# Mutating a minibinder against inorganic pyrophosphatase

Target, inorganic pyrophosphatase: MRSTTVLHPWHGASYGKNAPQRVNALIEISQGSRTKYEIDKTTGLLKLDRVVYSSFHYPVNYGFIPQTLGLDGDPLDILVLCSQSIQPLCLVEATVIGNMQMIDSGEEDDKIIAVATKDPSVNHITSIEHLPPHFINELKNYFEQYKVLENKEVRIEDFQSKEIAFNVISDSIKLYQEKFAS

Starting binder: MSLSEEVFEAFARAMAAIAEAGRRRGASYLEVRKALQKLYLAYLRRYREAGGDKELYRRFLDRYYSQ

Backbone model:
Amino acid sequence: MRSTTVLHPWHGASYGKNAPQRVNALIEISQGSRTKYEIDKTTGLLKLDRVVYSSFHYPVNYGFIPQTLGLDGDPLDILVLCSQSIQPLCLVEATVIGNMQMIDSGEEDDKIIAVATKDPSVNHITSIEHLPPHFINELKNYFEQYKVLENKEVRIEDFQSKEIAFNVISDSIKLYQEKFAS
Amino acid sequence: MSLSEEVFEAFARAMAAIAEAGRRRGASYLEVRKALQKLYLAYLRRYREAGGDKELYRRFLDRYYSQ
């Protein structure tokens, strides 16, 4: 019997065999987009959440790491630096360089910072302190200001080393396996 | 012992106790991690009040993720 179901990007794609140092990222939102997409948990289809007010373009490609789970019940988010905007639903190998730790409405909400492994313009970057300070400030301003407009309290607590990011990724894989495996 | 060390030791002991109690009661890993997250957020506030010793913070995070 032949399957006709669509592969669910969260459950059906791998986080990658070289995790946590390199992971697969499933892109939801292209760098530069004013359009907020997210994967619908039930169907696995890309769903339009909303069009964001014109001054708030995503500063990086945004997605999640497949087969991971955060304490908030969503897959672990990842920001992928690339010289290009990456199409939604594209699976991208990403080299992990750090973690952006956020507190969103009193809960921990980490976002992995990585570079596209196969983009030679960024793949020399191996740690978050190699990023231009203006870029770090742009990420902070974007996520804090964007959530204020949605009446949410968001605070960026710290930009952390890749070693901490590895722990976050490994923990999120374990959480996923406990909830969804076997 | 400094205030930073006192805060670290108190929260590290609490973290271990939460994880131990959860294992003894058969709590799921998710349930234990949610309880540990609340403790971590409380530690973060006290850590800043106690002077923000980044080495102790790093050690706390290492233990937090190794529970």

All structures and effects below were computed, and none was confirmed by experiment.

1. According to the prediction, Y to F at position 29 made the binder no better or worse at holding the target. In the binder's second helix, Y29 had lain against the target's K174 and L175 and hydrogen-bonded to D171. Phenylalanine lost that bond but packed against these residues and kept a backbone hydrogen bond to the target's E178. The binder's Q37 also lost its hydrogen bond to the target's E108. The ring apparently mattered more than its hydroxyl, and the starting sequence remained the working design.

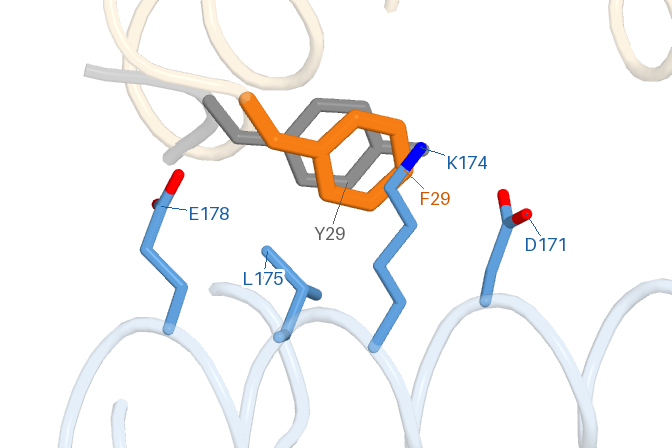
Y to F at position 29 beside D171, K174, L175 and E178, with the old side chain gray, the new one orange and target residues blue. Here and below, any dashes link polar atoms that lie close in one sampled model; only those that persist from model to model count as bonds in the text.

2. With Y to I at position 64, the binder appeared in the model to bind far less tightly. Y64, in the third helix, had only grazed the target's L71 and E108, yet the mutant could not be placed reliably on the target. Such faint contacts did not explain the loss, and the mutation was dropped.

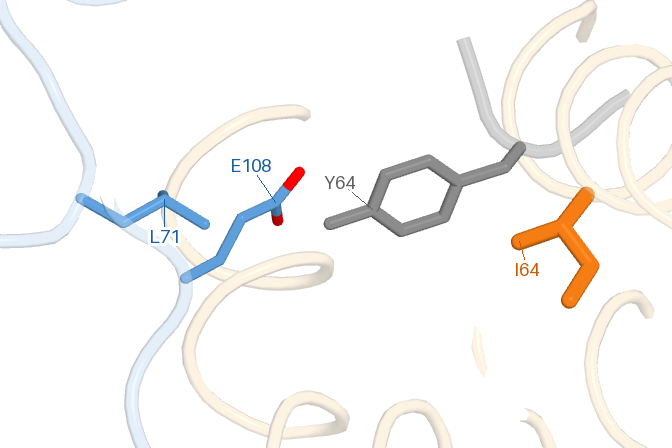
Y to I at position 64, overlaid on the earlier pose near the target's L71 and E108.

3. The mutation F to Y at position 11 was predicted to reduce affinity. Neither side chain made lasting contact with the target from this site in the first helix, but the binder shifted. Its Y29 gave up the target's D171, K174 and L175 for N167, while its S28 bonded to D171 and its L30 reached L71. The added hydroxyl may have disturbed the binder's own packing. The mutant was set aside.

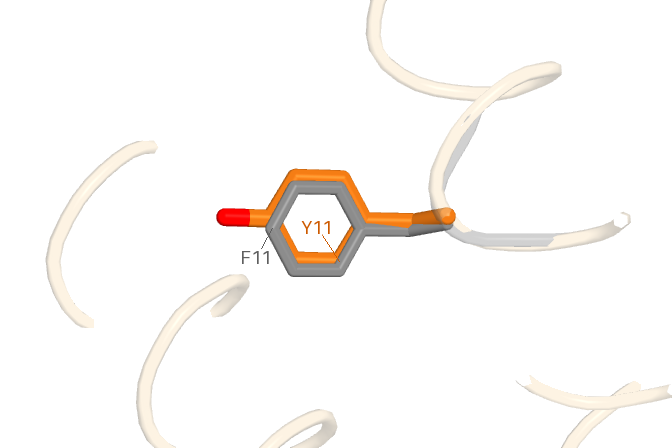
F to Y at position 11, with the old binder overlaid on the new pose and no target residue near enough to show.

4. According to the prediction, L to A at position 30 made the binder better at holding the target. Alanine gave up leucine's packing against the target's L175 but kept the backbone hydrogen bond to E178. The binder's K34 now met the target's L71, while its L44 left E157 and its Y57 lost a bond to Q101. A smaller side chain, well suited to a helix, perhaps let the second helix settle more favorably. This mutant became the working design.

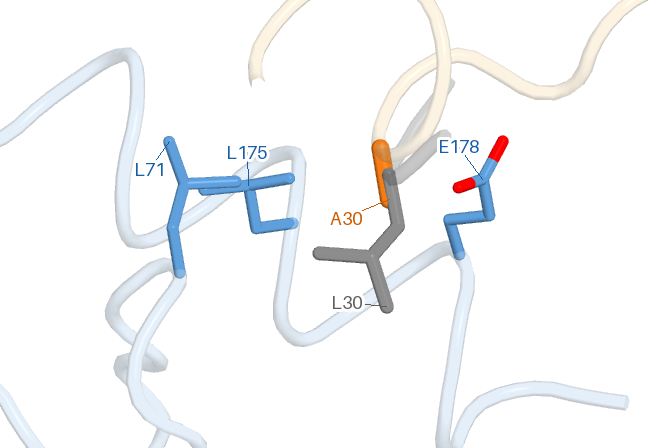
L to A at position 30 with the target's L71, L175 and E178.

5. With Y to S at position 65, the modelled binder appeared to bind much less tightly, and its position became uncertain. Y65 had rested on N167 and V168 of a target helix. Serine retained a hydroxyl but was presumably too small to cover that surface, so tyrosine stayed.

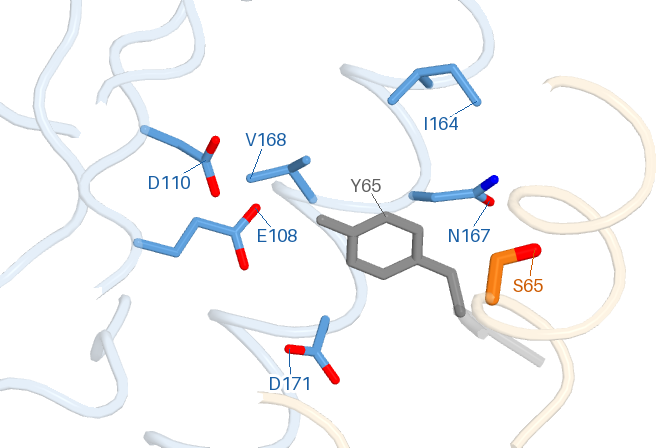
Y to S at position 65, overlaid on the earlier pose near the target's I164, N167, V168 and D171.

6. Changing R to M at position 33 was predicted to reduce affinity sharply. From the second helix, R33 had packed against the target's L71 and formed a salt bridge with D171. Methionine offered a long, flexible chain without the charge, and no dependable binding arrangement emerged. The salt bridge was probably important, and arginine was retained.

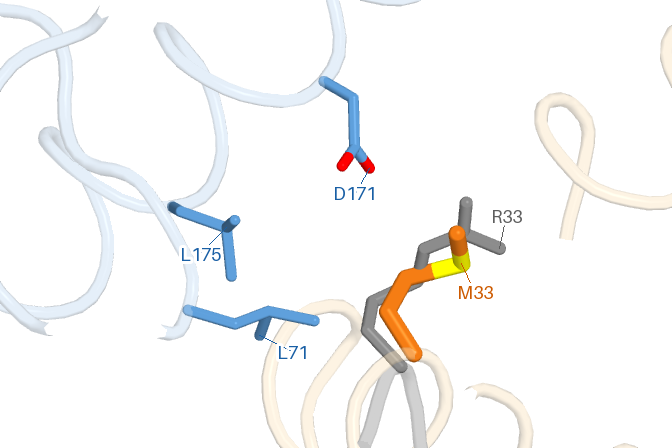
R to M at position 33, overlaid on the earlier pose near the target's L71, D171 and L175.

7. By the prediction, Y to H at position 57 left the binder about as good at holding the target. Y57, in the third helix, had hydrogen-bonded to the target's Q160, whereas the shorter histidine only brushed Q101, D158 and Q160. New packing of the binder's L44 against the target's I103 and E157, and of its R48 against E157, may have compensated. The working design was unchanged.

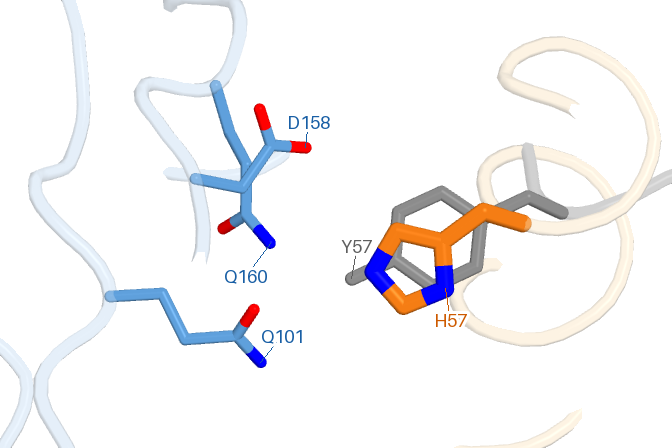
Y to H at position 57 with the target's Q101, D158 and Q160.

8. With Y to A at position 40 and Y to W at position 64, the binder was expected to bind far less tightly. Y40, in the second helix, had hydrogen-bonded to the target's Q101 and packed against E108, which Y64 only skimmed. The mutant had no reliable placement. Alanine may have left a gap, or tryptophan may have crowded its neighbors, but the effects could not be separated. Neither was kept.

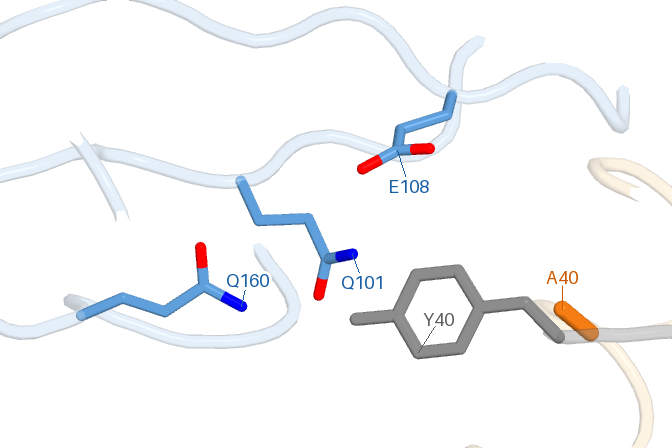
Y to A at position 40, overlaid on the earlier pose near the target's Q101, E108 and Q160.

9. The mutation V in place of Y at position 29 was classed as strongly affinity-reducing in the prediction, with no well-defined complex. Valine was hydrophobic like the tolerated phenylalanine, but short, branched and less suited to a helix. It probably could not span the target's D171, K174 and L175 as a ring had, and it was discarded.

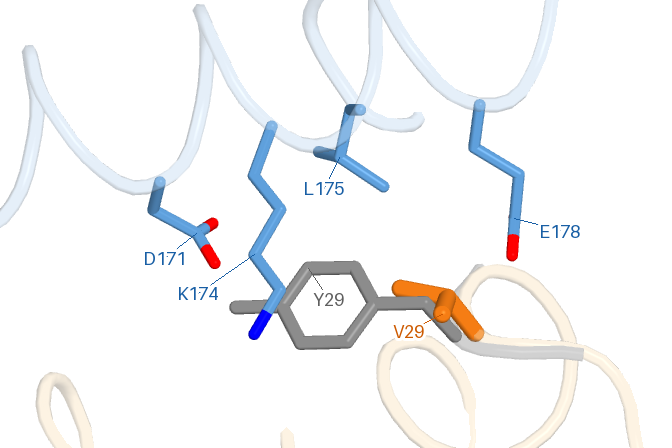
Y to V at position 29, overlaid on the earlier pose near the target's D171, K174, L175 and E178.

10. According to the prediction, Q to N at position 37 together with Y to F at position 57 made the binder much worse at holding the target. Q37, in the second helix, had packed against the target's L71 and E108, and Y57 had bonded to Q160. The mutant's placement was uncertain. Since histidine at 57 had lost that bond harmlessly, the shortening at 37 was a plausible cause, though neither mutation was tested alone. Both were dropped.

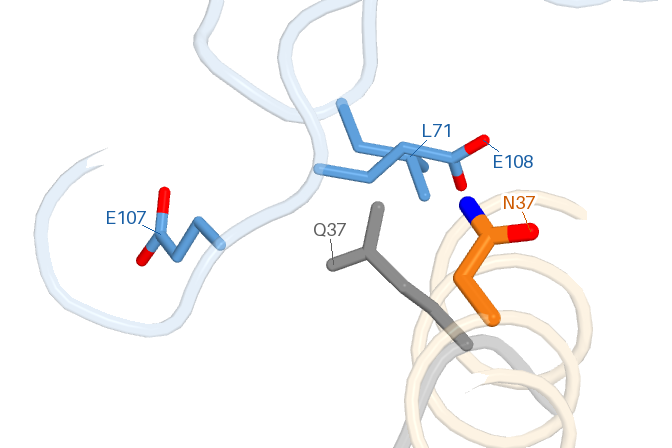
Q to N at position 37, overlaid on the earlier pose near the target's L71, E107 and E108.

11. With Y to N at position 29, the binder appeared in the model to bind far more weakly and found no convincing position. Asparagine could form hydrogen bonds, as Y29 had with the target's D171, but lacked a broad face to lay against K174 and L175. Polarity was apparently no substitute for the ring, so tyrosine remained.

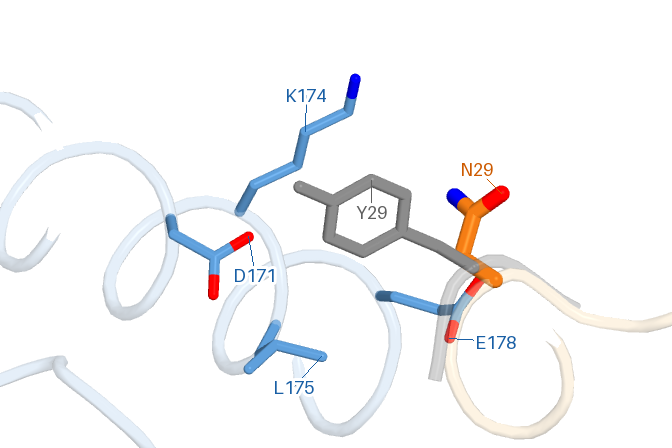
Y to N at position 29, overlaid on the earlier pose near the target's D171, K174, L175 and E178.

12. The pair R to I at position 33 and L to M at position 44 was predicted to reduce affinity greatly, leaving the complex ill-defined. Isoleucine could not replace arginine's salt bridge to the target's D171, while L44, farther along the same helix, had scarcely reached the target's Q101. The result resembled that of methionine at 33, although a contribution from position 44 could not be excluded. The pair was rejected.

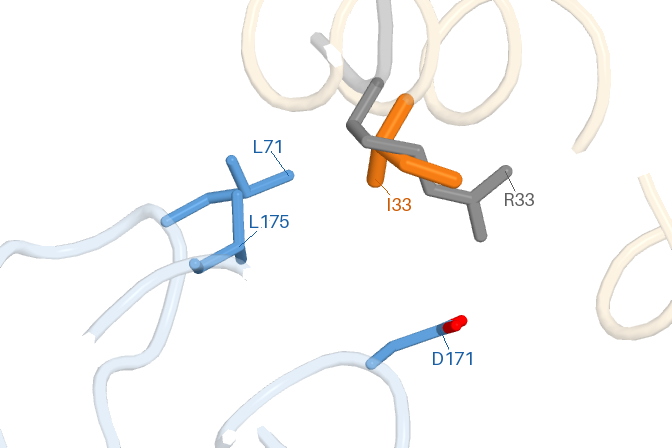
R to I at position 33 with the target's L71, D171 and L175.

13. According to the prediction, Y to R at position 29 made the binder far worse at holding the target. Arginine might have paired with the target's D171 or E178, but no reliable arrangement appeared. It would have put a flexible, charged chain beside the target's positive K174 and nonpolar L175, probably a poor exchange for a flat ring. The working design kept Y29.

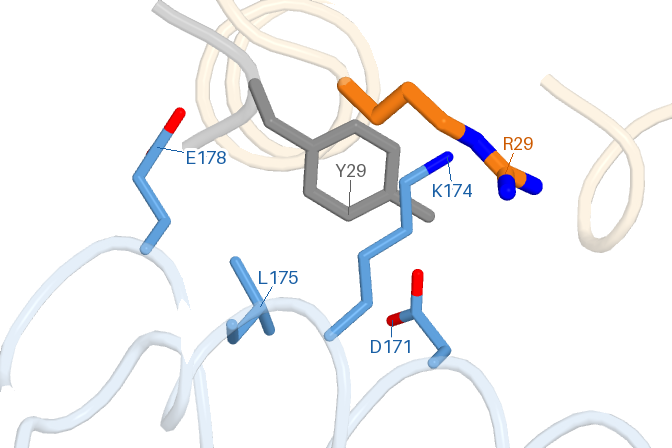
Y to R at position 29, overlaid on the earlier pose near the target's D171, K174, L175 and E178.

14. With R to K at position 48, the modelled binder appeared to bind more tightly. Both side chains, late in the second helix, formed a salt bridge with the target's E157 while lying near its like-charged R155. The unchanged contacts did not explain the gain, though lysine's smaller charged group may have fitted more easily there. This mutant became the working design.

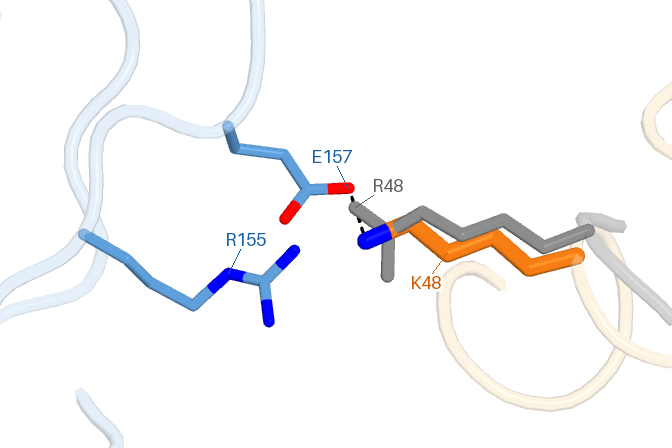
R to K at position 48 with the target's R155 and E157.

15. Together, Y to F at position 29 and Y to K at position 40 were predicted to enhance affinity greatly. F29 kept the ring against the target's D171, K174 and L175, without the hydroxyl bond. K40 traded tyrosine's packing on the target's E108 and bond to Q101 for a salt bridge with E108, and the binder's Y57 regained its bond to Q101. Because F29 alone had been neutral, the new charge pair was the likelier source of the gain. However, that test had used an earlier design, and K40 was never tried alone. Both mutations entered the working design.

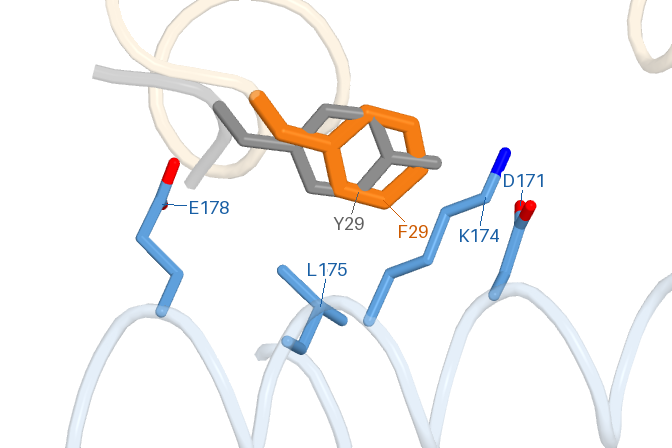
Y to F at position 29 with the target's D171, K174, L175 and E178.

16. By the prediction, F to D at position 29 made the binder much worse at holding the target. The backbone hydrogen bond to the target's E178 survived, but the packing against D171, K174 and L175 vanished. Aspartate also set a negative charge near E178, probably adding repulsion to the loss of the ring. Phenylalanine was retained.

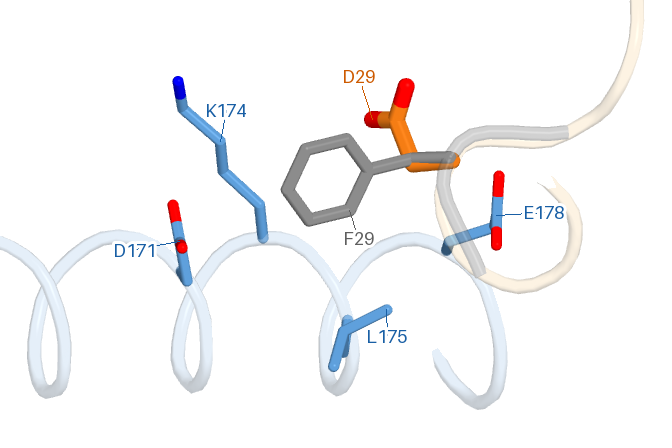
F to D at position 29 with the target's D171, K174, L175 and E178.

17. With D to E at position 62, the binder appeared in the model to bind about as tightly. D62, in the third helix, had made only glancing contact with the target's I164, and glutamate made no consistent contact. Keeping the charge at this peripheral site apparently changed little, and the mutation was not adopted.

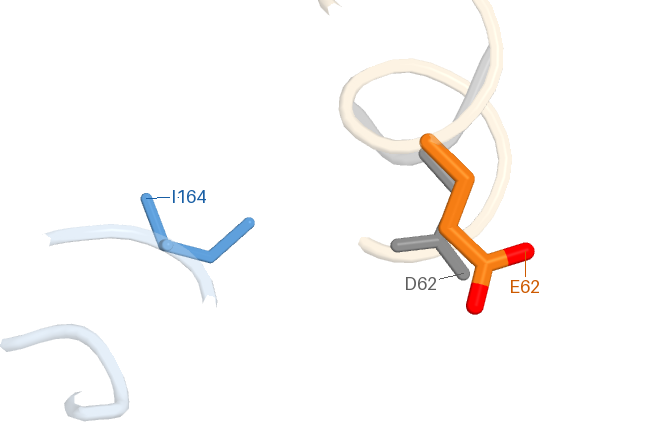
D to E at position 62 near the target's I164.

The best design was mutant 15, which carried Y to F at position 29, L to A at 30, Y to K at 40 and R to K at 48. It was predicted to bind far better than the starting binder, with a confidently modelled interface.

Final binder: MSLSEEVFEAFARAMAAIAEAGRRRGASFAEVRKALQKLKLAYLRRYKEAGGDKELYRRFLDRYYSQ

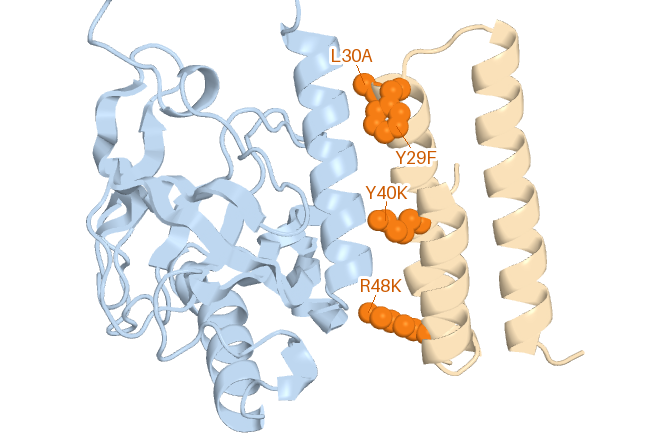
The final complex, with the target pale blue, the binder pale orange and the side chains that differ from the start as orange spheres.

Against this target, the predictions favored aromatic rings along the helix running from I164 to E178. Binder position 29 needed F or Y against the target's D171, K174 and L175. Tyrosine at 65 covered the target's I164, N167, V168 and D171, with the binder's L61 also on I164. Alanine was preferred to leucine at 30, where the backbone supplied the bond to the target's E178.

The predictions also favored positive side chains facing the target's acidic residues: arginine at 33 for D171, lysine at 40 (tested only with F29) for E108, and lysine at 48 for E157. The binder's Q37 linked the target's L71 and E108, while positions 57 and 62 tolerated histidine and glutamate, respectively. The changes to avoid were small or charged residues at 29, serine at 65 and loss of the charge at 33. The binder's F11 and Y64 were also best left alone, although they made little or no contact with the target.